An arginine on a loop, close to a short hydrophobic stretch of strand, marked the binding site on the target, the UPF0340 protein USA300HOU_2104 of Staphylococcus aureus.

Target sequence: MKDLTMLLDELKDMSFFNKGDICLIGCSTSEVIGEKIGTVGSMEVAETIFNALDVVSKETGVTFAFQGCEHINRAITIEKSQYNPLTMEEVSVVPDVHAGGSLATYAFQHMKDPIVVEHITVPCGIDIGQTLIGMHIKHVCVPVRTSVKQVGQAIVTIATSRPKKIGGERAKYQ

Starting minibinder, 75 residues: DRLLRRLQDALNYLERMAGKASGEISAEYFGEIVLVKNIRRKYEAGEITAAEGARELRVVARHVAETDADYRASQ

Structure prediction before any mutation:
């Protein structure tokens, strides 16, 4: 998938991916294909995306977390090595092809030691198909421009996080 | 160090533009600030060379030019 490769290469070439960070991926494979959810080829698209991300992870030291669909409250599939019990709450839901989203389901099936957590707070993310990843991006979420605007037919939104501006000179204090 | 000066100049420009712009245009300038800071951090840590950092800054600068165009169109 040439547009995906071009997107990931551009992001690498702008230092978007950082060693030790967790990058959130939201993906609607039906939006990528331009067909309804559960159509033939959704898991093939998920495999392609997952494998491309694995290459990026090996090259940059970033790791990926995978947002599930709305039916599982957009719960996040991660490797156990990414899990922090002080900030994350593990949940018992398992993504599958009927309720989880194809990419999150593929990730759960192919990770070494997958777990699902209710919510994460991460510095950056890639949204393939308008899946509302912003709810998991560290406040304050801001966009990143890229030349690639779509993967397949899915609109791509790239997010990073800037420091909060709390307590400035003009701010009122109690 | 020439690259550090270019990175700081870019950050100074972007911070001014983020302050002048509003809404989504301002947010896009902040996204560019984050990327330039990442380049600086990696260069200072020896993770990328000056040549690599300069190349990455040129990629960001291309997108800054697009954000600048949106800013001018919004005036």
């Amino acid at each position: 998938m040439k547009d995906l490769t071009m997107l990931l290469d551009e992001l690498k070439d702008m230092s978007f991916f950082n060693k030790g960070d967790i990058c959130l991926i939201g993906c609607s494979t039906s939006e990528v294909i331009g067909e309804k959810i559960g159509t033939v080829g959704s898991m093939e698209v998920a495999e392609t995306i997952f494998n491309a991300l694995d290459v990026v992870s090996k090259e940059t030291g970033v790791t990926f977390a995978f947002q599930g669909c709305e039916h599982i409250n957009r719960a996040i599939t991660i490797e156990k090595s990414q899990y922090n019990p002080l900030t994350m709450e593990e949940v018992s839901v398992v993504p599958d092809v009927h309720a989880g989203g194809s990419l999150a389901t593929y990730a759960f099936q192919h990770m070494k030691d997958p777990i699902v957590v209710e919510h994460i707070t991460v510095p950056c993310g890639i949204d393939i198909g308008q899946t509302l990843i912003g709810m998991h991006i560290k406040h304050v979420c801001v966009p990143v421009r890229t030349s690639v605007k779509q993967v397949g037919q899915a609109i791509v939104t790239i997010a990073t996080s800037r420091p909060k501006k709390i307590g400035g000179e003009r701010a009122k204090y109690q | 160090d020439r690259l550090l000066r270019r990175l700081q100049d870019a950050l100074n420009y972007l911070e001014r533009m983020a302050g002048k712009a509003s809404g989504e245009i301002s947010a896009e300038y902040f996204g560019e600030i984050v990327l330039v800071k990442n380049i600086r951090r990696k260069y200072e840590a020896g993770e990328i060379t000056a040549a690599e950092g300069a190349r990455e800054l040129r990629v960001v600068a291309r997108h800054v030019a697009e954000t600048d165009a949106d800013y001018r169109a919004s005036q």

The binder's second and third helices met this arginine, target R145, along with target V142, P143, the E10 to N18 segment and nearby residues. All structures and outcomes were computed predictions, not measurements. Each candidate made two swaps in the template, the best binder so far.

## Candidate 1

The swaps were F30->E and H63->F, and the predicted hold on the target was about the same. On helix 2, E30 added a salt bridge to target K165. On helix 3, F63 kept the histidine's packing but lost its hydrogen bond to target E10. Neither swap was retained.

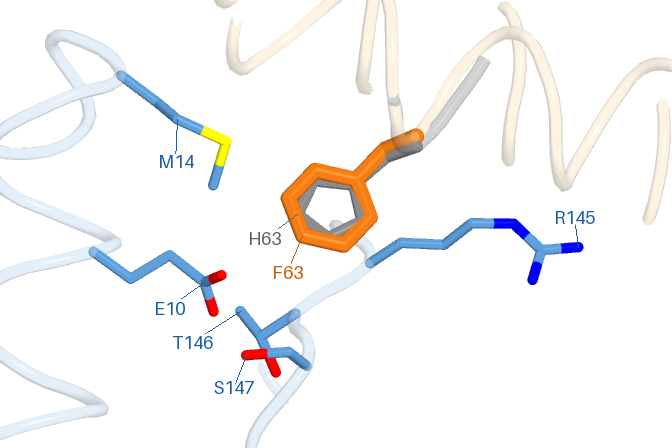
H63->F near target E10, M14 and R145 to S147, with the old side chain gray, the new orange and target residues blue. Here and below, any dashes link polar atoms that lie close in one sampled model; the description keeps to bonds found in a majority of the models.

## Candidate 2

With A27->D and H63->P, the binder became a far looser predicted partner. A27 had rested against target P143 and H63 had hydrogen-bonded to target E10, but the new complex could not be placed reliably. Proline may have disrupted helix 3.

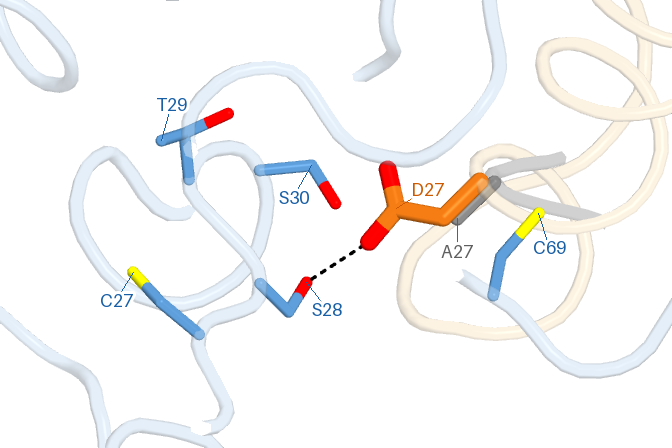
A27->D, with the old binder laid onto the new pose, near target C27 to S30 and C69.

## Candidate 3

E28->Y and R72->E raised predicted affinity, and this candidate became the template. On helix 2, Y28 still lay against target P143 and R145, although binder positions 28 and 66 both lost salt bridges to that arginine. Position 72 had no steady target contact either way, suggesting that the gain came from the ring, which suits proline and arginine surfaces.

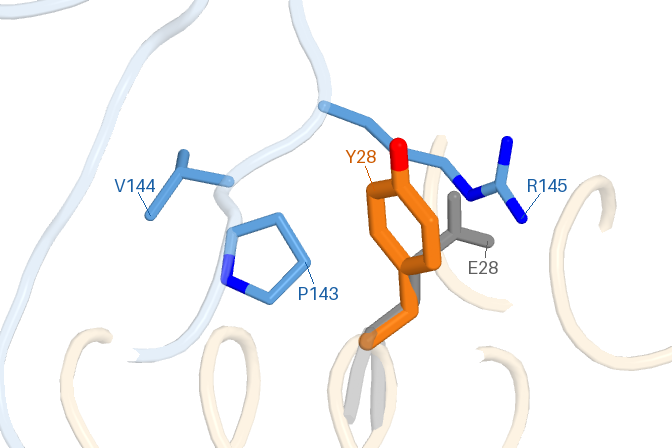
E28->Y beside target P143, V144 and R145.

## Candidate 4

In the predictions, Y28->E with H63->F appeared to compromise binding. Binder E28 and E66 regained their salt bridges to target R145, while F63 lost the hydrogen bond to target E10. The restored charge pairs apparently did not offset losing that bond and the tyrosine.

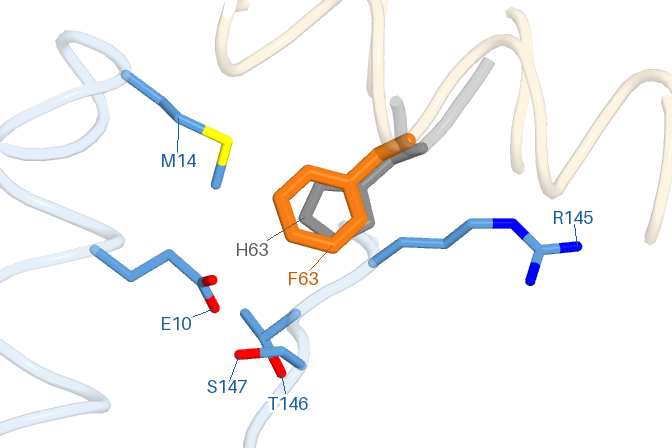
H63->F among target E10, M14 and R145 to S147.

## Candidate 5

The swaps were Y28->E and G31->A, and the modelled hold was far looser. E28 traded packing against target P143 and R145 for a salt bridge to the latter. G31 had only grazed the target, whereas A31 met target V142 and V144, and binder F30 lost touch with V142. The contacts did not explain the size of the drop.

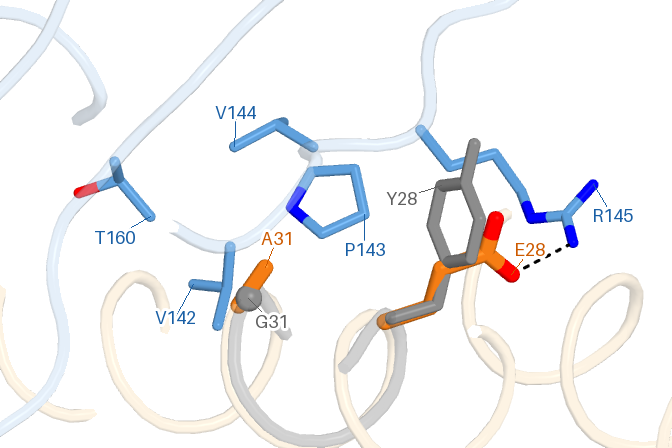
G31->A and Y28->E with target V142 to R145 and T160.

## Candidate 6

Introducing E56->H and T67->W made the binder a looser predicted partner. On helix 3, H56 kept a hydrogen bond to target S15 but lost the one to its backbone. W67 leaned against target R145, where threonine had hydrogen-bonded. Either lost bond could have mattered.

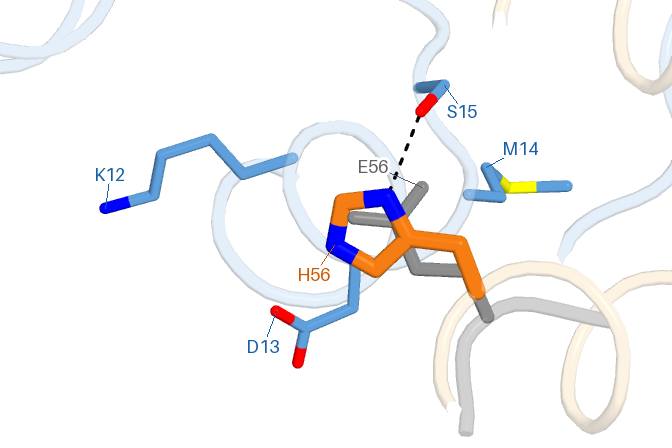
E56->H beside target K12 to S15.

## Candidate 7

N38->Q and K42->S lowered computed affinity. On helix 2, Q38 kept the backbone hydrogen bond to target S15 and also reached target N18. S42 bonded only to target S15, giving up the lysine's contacts with target F17 and N18. Serine was perhaps too short for this loop.

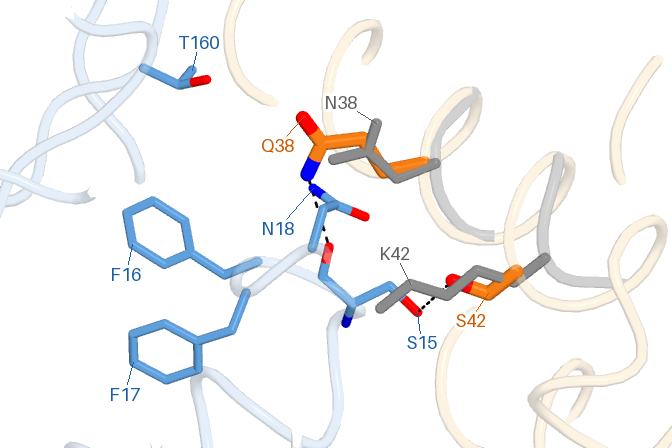
N38->Q and K42->S with target S15 to N18 and T160.

## Candidate 8

As modelled, A27->D with F30->Y appeared neutral, and the template stood. D27 touched target V142 as well as P143, while Y30 preserved the phenylalanine's packing against target V142, R162 and K165. This tolerance of aspartate pointed to proline as the likelier problem in candidate 2.

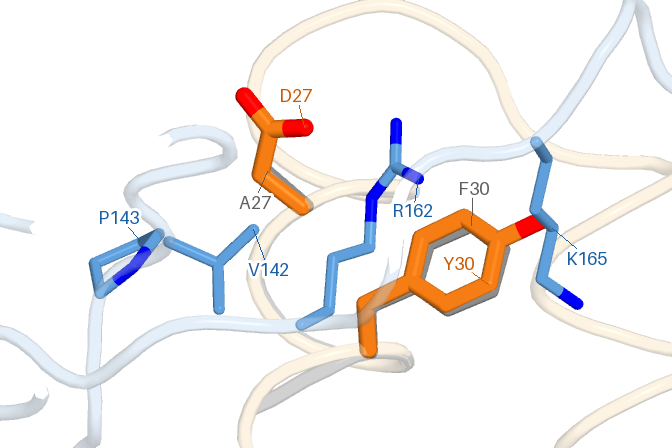
F30->Y and A27->D with target V142, P143, R162 and K165.

## Candidate 9

The swaps were E56->R and V60->I, and the predicted hold was neither tighter nor looser. R56 stayed against target D13 and S15 but lost the bond to the S15 backbone, a loss perhaps offset by positive charge near the aspartate. I60 touched target M14 as valine had. Neither swap was kept.

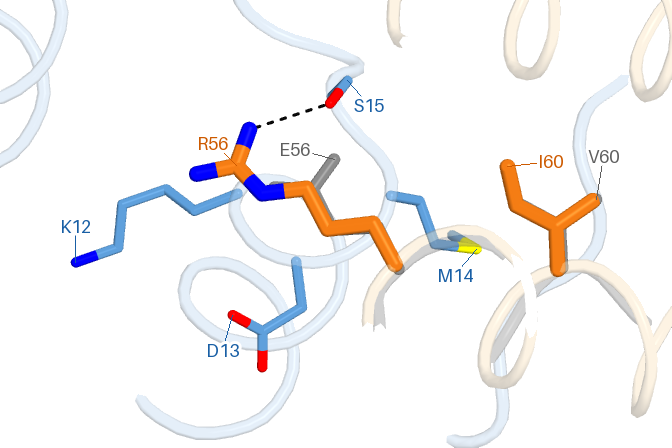
E56->R and V60->I beside target K12 to S15.

## Candidate 10

Carrying A27->D and Y28->E, the binder was predicted to be a looser partner. D27 again added contact with target V142, while E28 formed a salt bridge to target R145 and left target P143. Since D27 had been tolerated earlier, removing the tyrosine was the probable cause.

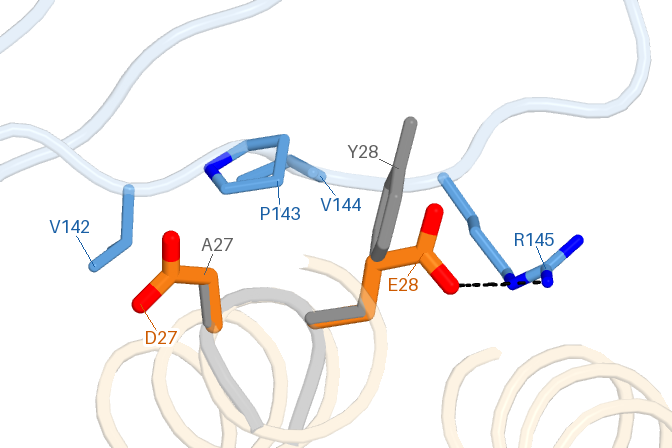
Y28->E and A27->D with target V142 to R145.

## Candidate 11

F30->E and K42->H raised predicted affinity, and both joined Y28 and E72 in the template. E30 paired with the charge of target K165, which phenylalanine had only touched. H42 kept hydrogen bonds to target S15 and N18 but lost the one to the target F17 backbone. E30 had brought no net gain alongside F63, so the credit could not be assigned.

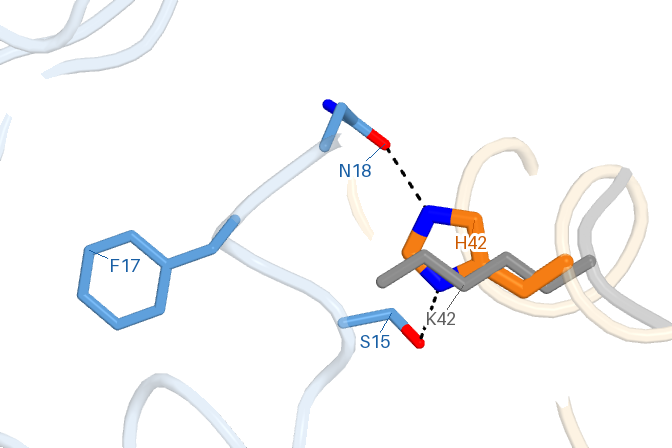
K42->H beside target S15, F17 and N18.

## Candidate 12

In the predictions, Y28->H with T67->W appeared to compromise binding severely. H28 touched target P143 but no longer R145, and W67 removed a hydrogen bond to that arginine. Binder R62 also lost its salt bridge to target E10. Weakening the grip on the arginine from both helices plausibly contributed.

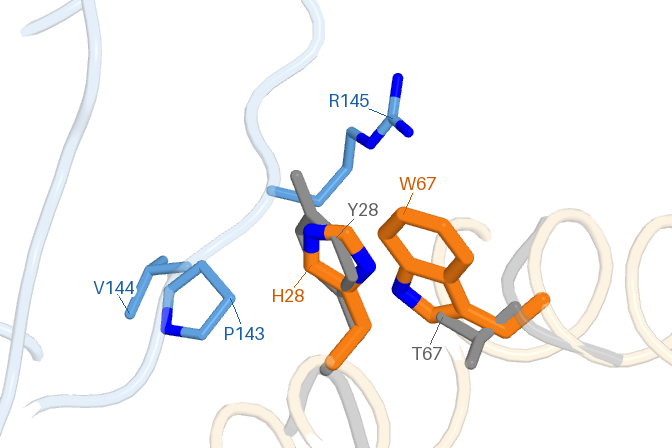
Y28->H and T67->W with target P143 to R145.

## Candidate 13

The swaps were E56->I and R62->Y, and the computed hold was far looser. Isoleucine could not reproduce the hydrogen bonds to target S15, nor tyrosine the salt bridge to target E10. No dependable binding arrangement emerged, leaving that explanation tentative.

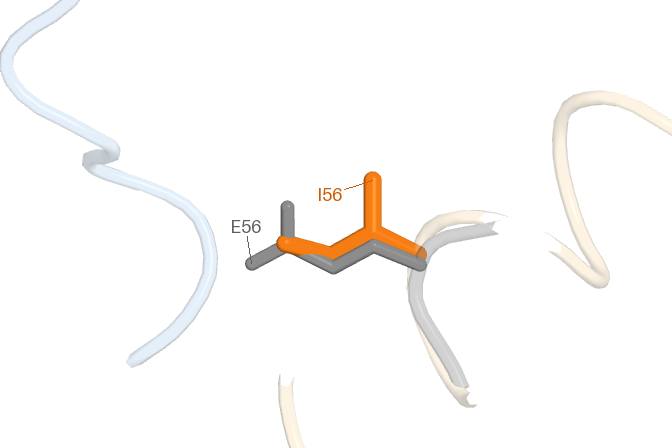
E56->I, with the old binder laid onto the new pose and no target residue close enough to draw.

## Candidate 14

With Y28->Q and H63->P, the binder became a far looser predicted partner. Its position on the target was too uncertain to assign contacts. The swaps removed the ring beside target P143 and the histidine beside target M14, and proline again may have distorted helix 3.

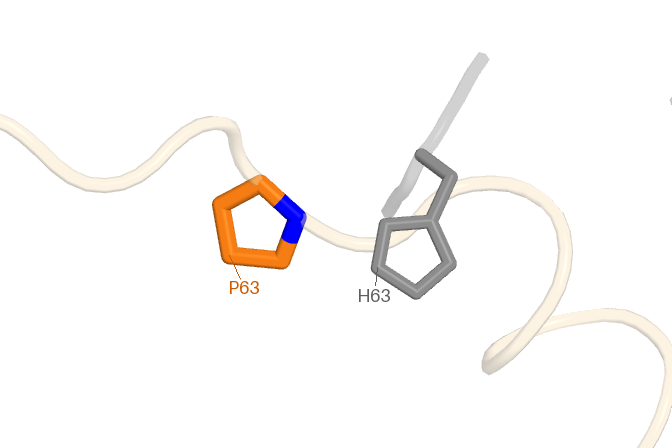
H63->P, with the old binder laid onto the new pose and no target residue near enough to show.

## Candidate 15

G31->A and E56->Q raised modelled affinity, and both entered the template. A31 placed a methyl group against target V142 and V144, where glycine had made little contact. Q56 kept both hydrogen bonds to target S15 while removing a negative charge beside target D13. Better filling or less repulsion could have helped, although A31 had also featured in the large drop of candidate 5.

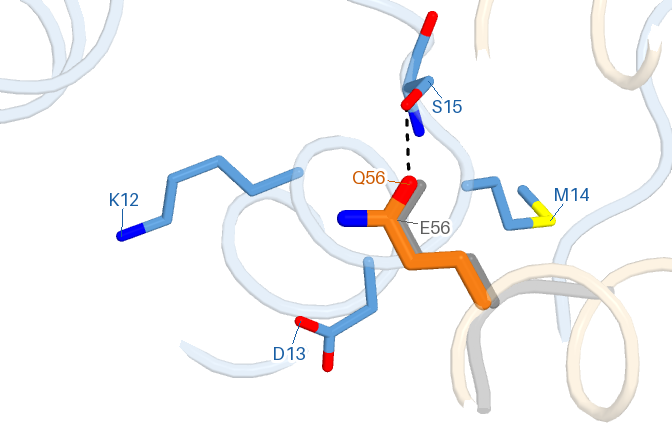
E56->Q beside target K12 to S15.

## Candidate 16

As modelled on this template, Y28->E with H63->F appeared to weaken binding. E28 formed a salt bridge to target R145 without the tyrosine's packing, and F63 lost the hydrogen bond to target E10, echoing candidate 4.

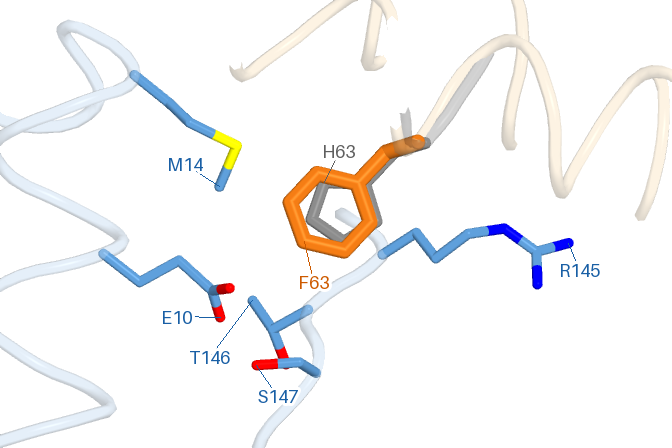
H63->F among target E10, M14 and R145 to S147.

## Candidate 17

The swaps were Y28->E and H42->K, and the predicted hold was far looser. E28 again exchanged packing for a salt bridge to target R145. K42 recovered its bond to the target F17 backbone, while binder Q56 lost its bond to the target S15 backbone. The regained polar contacts apparently could not compensate.

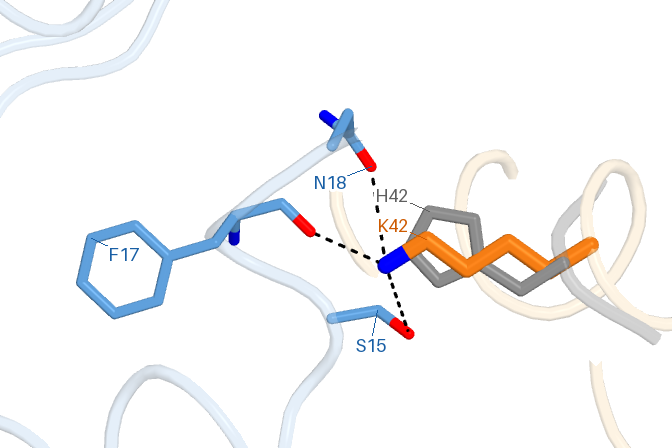
H42->K beside target S15, F17 and N18.

## Final design

Candidate 15 was the best overall, with predicted binding far stronger than at the start. It carried E28->Y, F30->E, G31->A, K42->H, E56->Q and R72->E.

Final sequence: DRLLRRLQDALNYLERMAGKASGEISAYYEAEIVLVKNIRRHYEAGEITAAEGARQLRVVARHVAETDADYEASQ

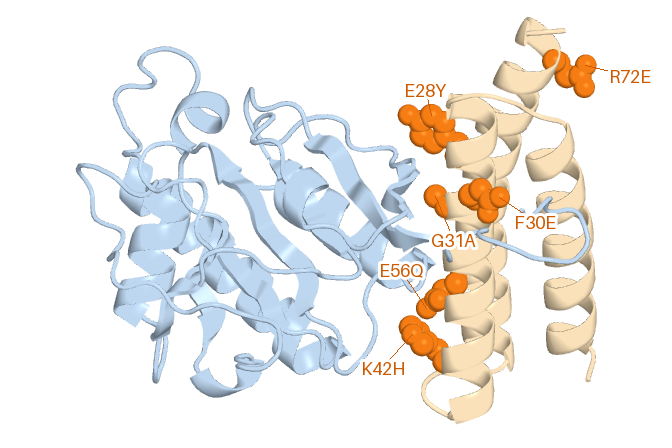
The final complex, with the target pale blue, the binder pale orange and side chains differing from the start as orange spheres.

## What the predictions favored

The clearest preference was for tyrosine at binder position 28, against target P143 and R145. Every candidate that replaced it fared worse, even when a salt bridge returned. Elsewhere on helix 2, the favored design had an acid at 30 facing target K165, alanine at 31 against the target valines, and histidine at 42 bonding to target S15 and N18. Its hydrophobic V34 and L35 were never varied.

On helix 3, the predictions favored neutral, polar glutamine at 56 beside target D13 and S15, histidine at 63 bonding to target E10, and threonine at 67 bonding to target R145. Either valine or isoleucine at 60 suited target M14. They argued against proline at 63, tryptophan at 67, serine at 42, and isoleucine at 56 combined with tyrosine at 62. Because swaps always came in pairs, each single-position preference remained an inference.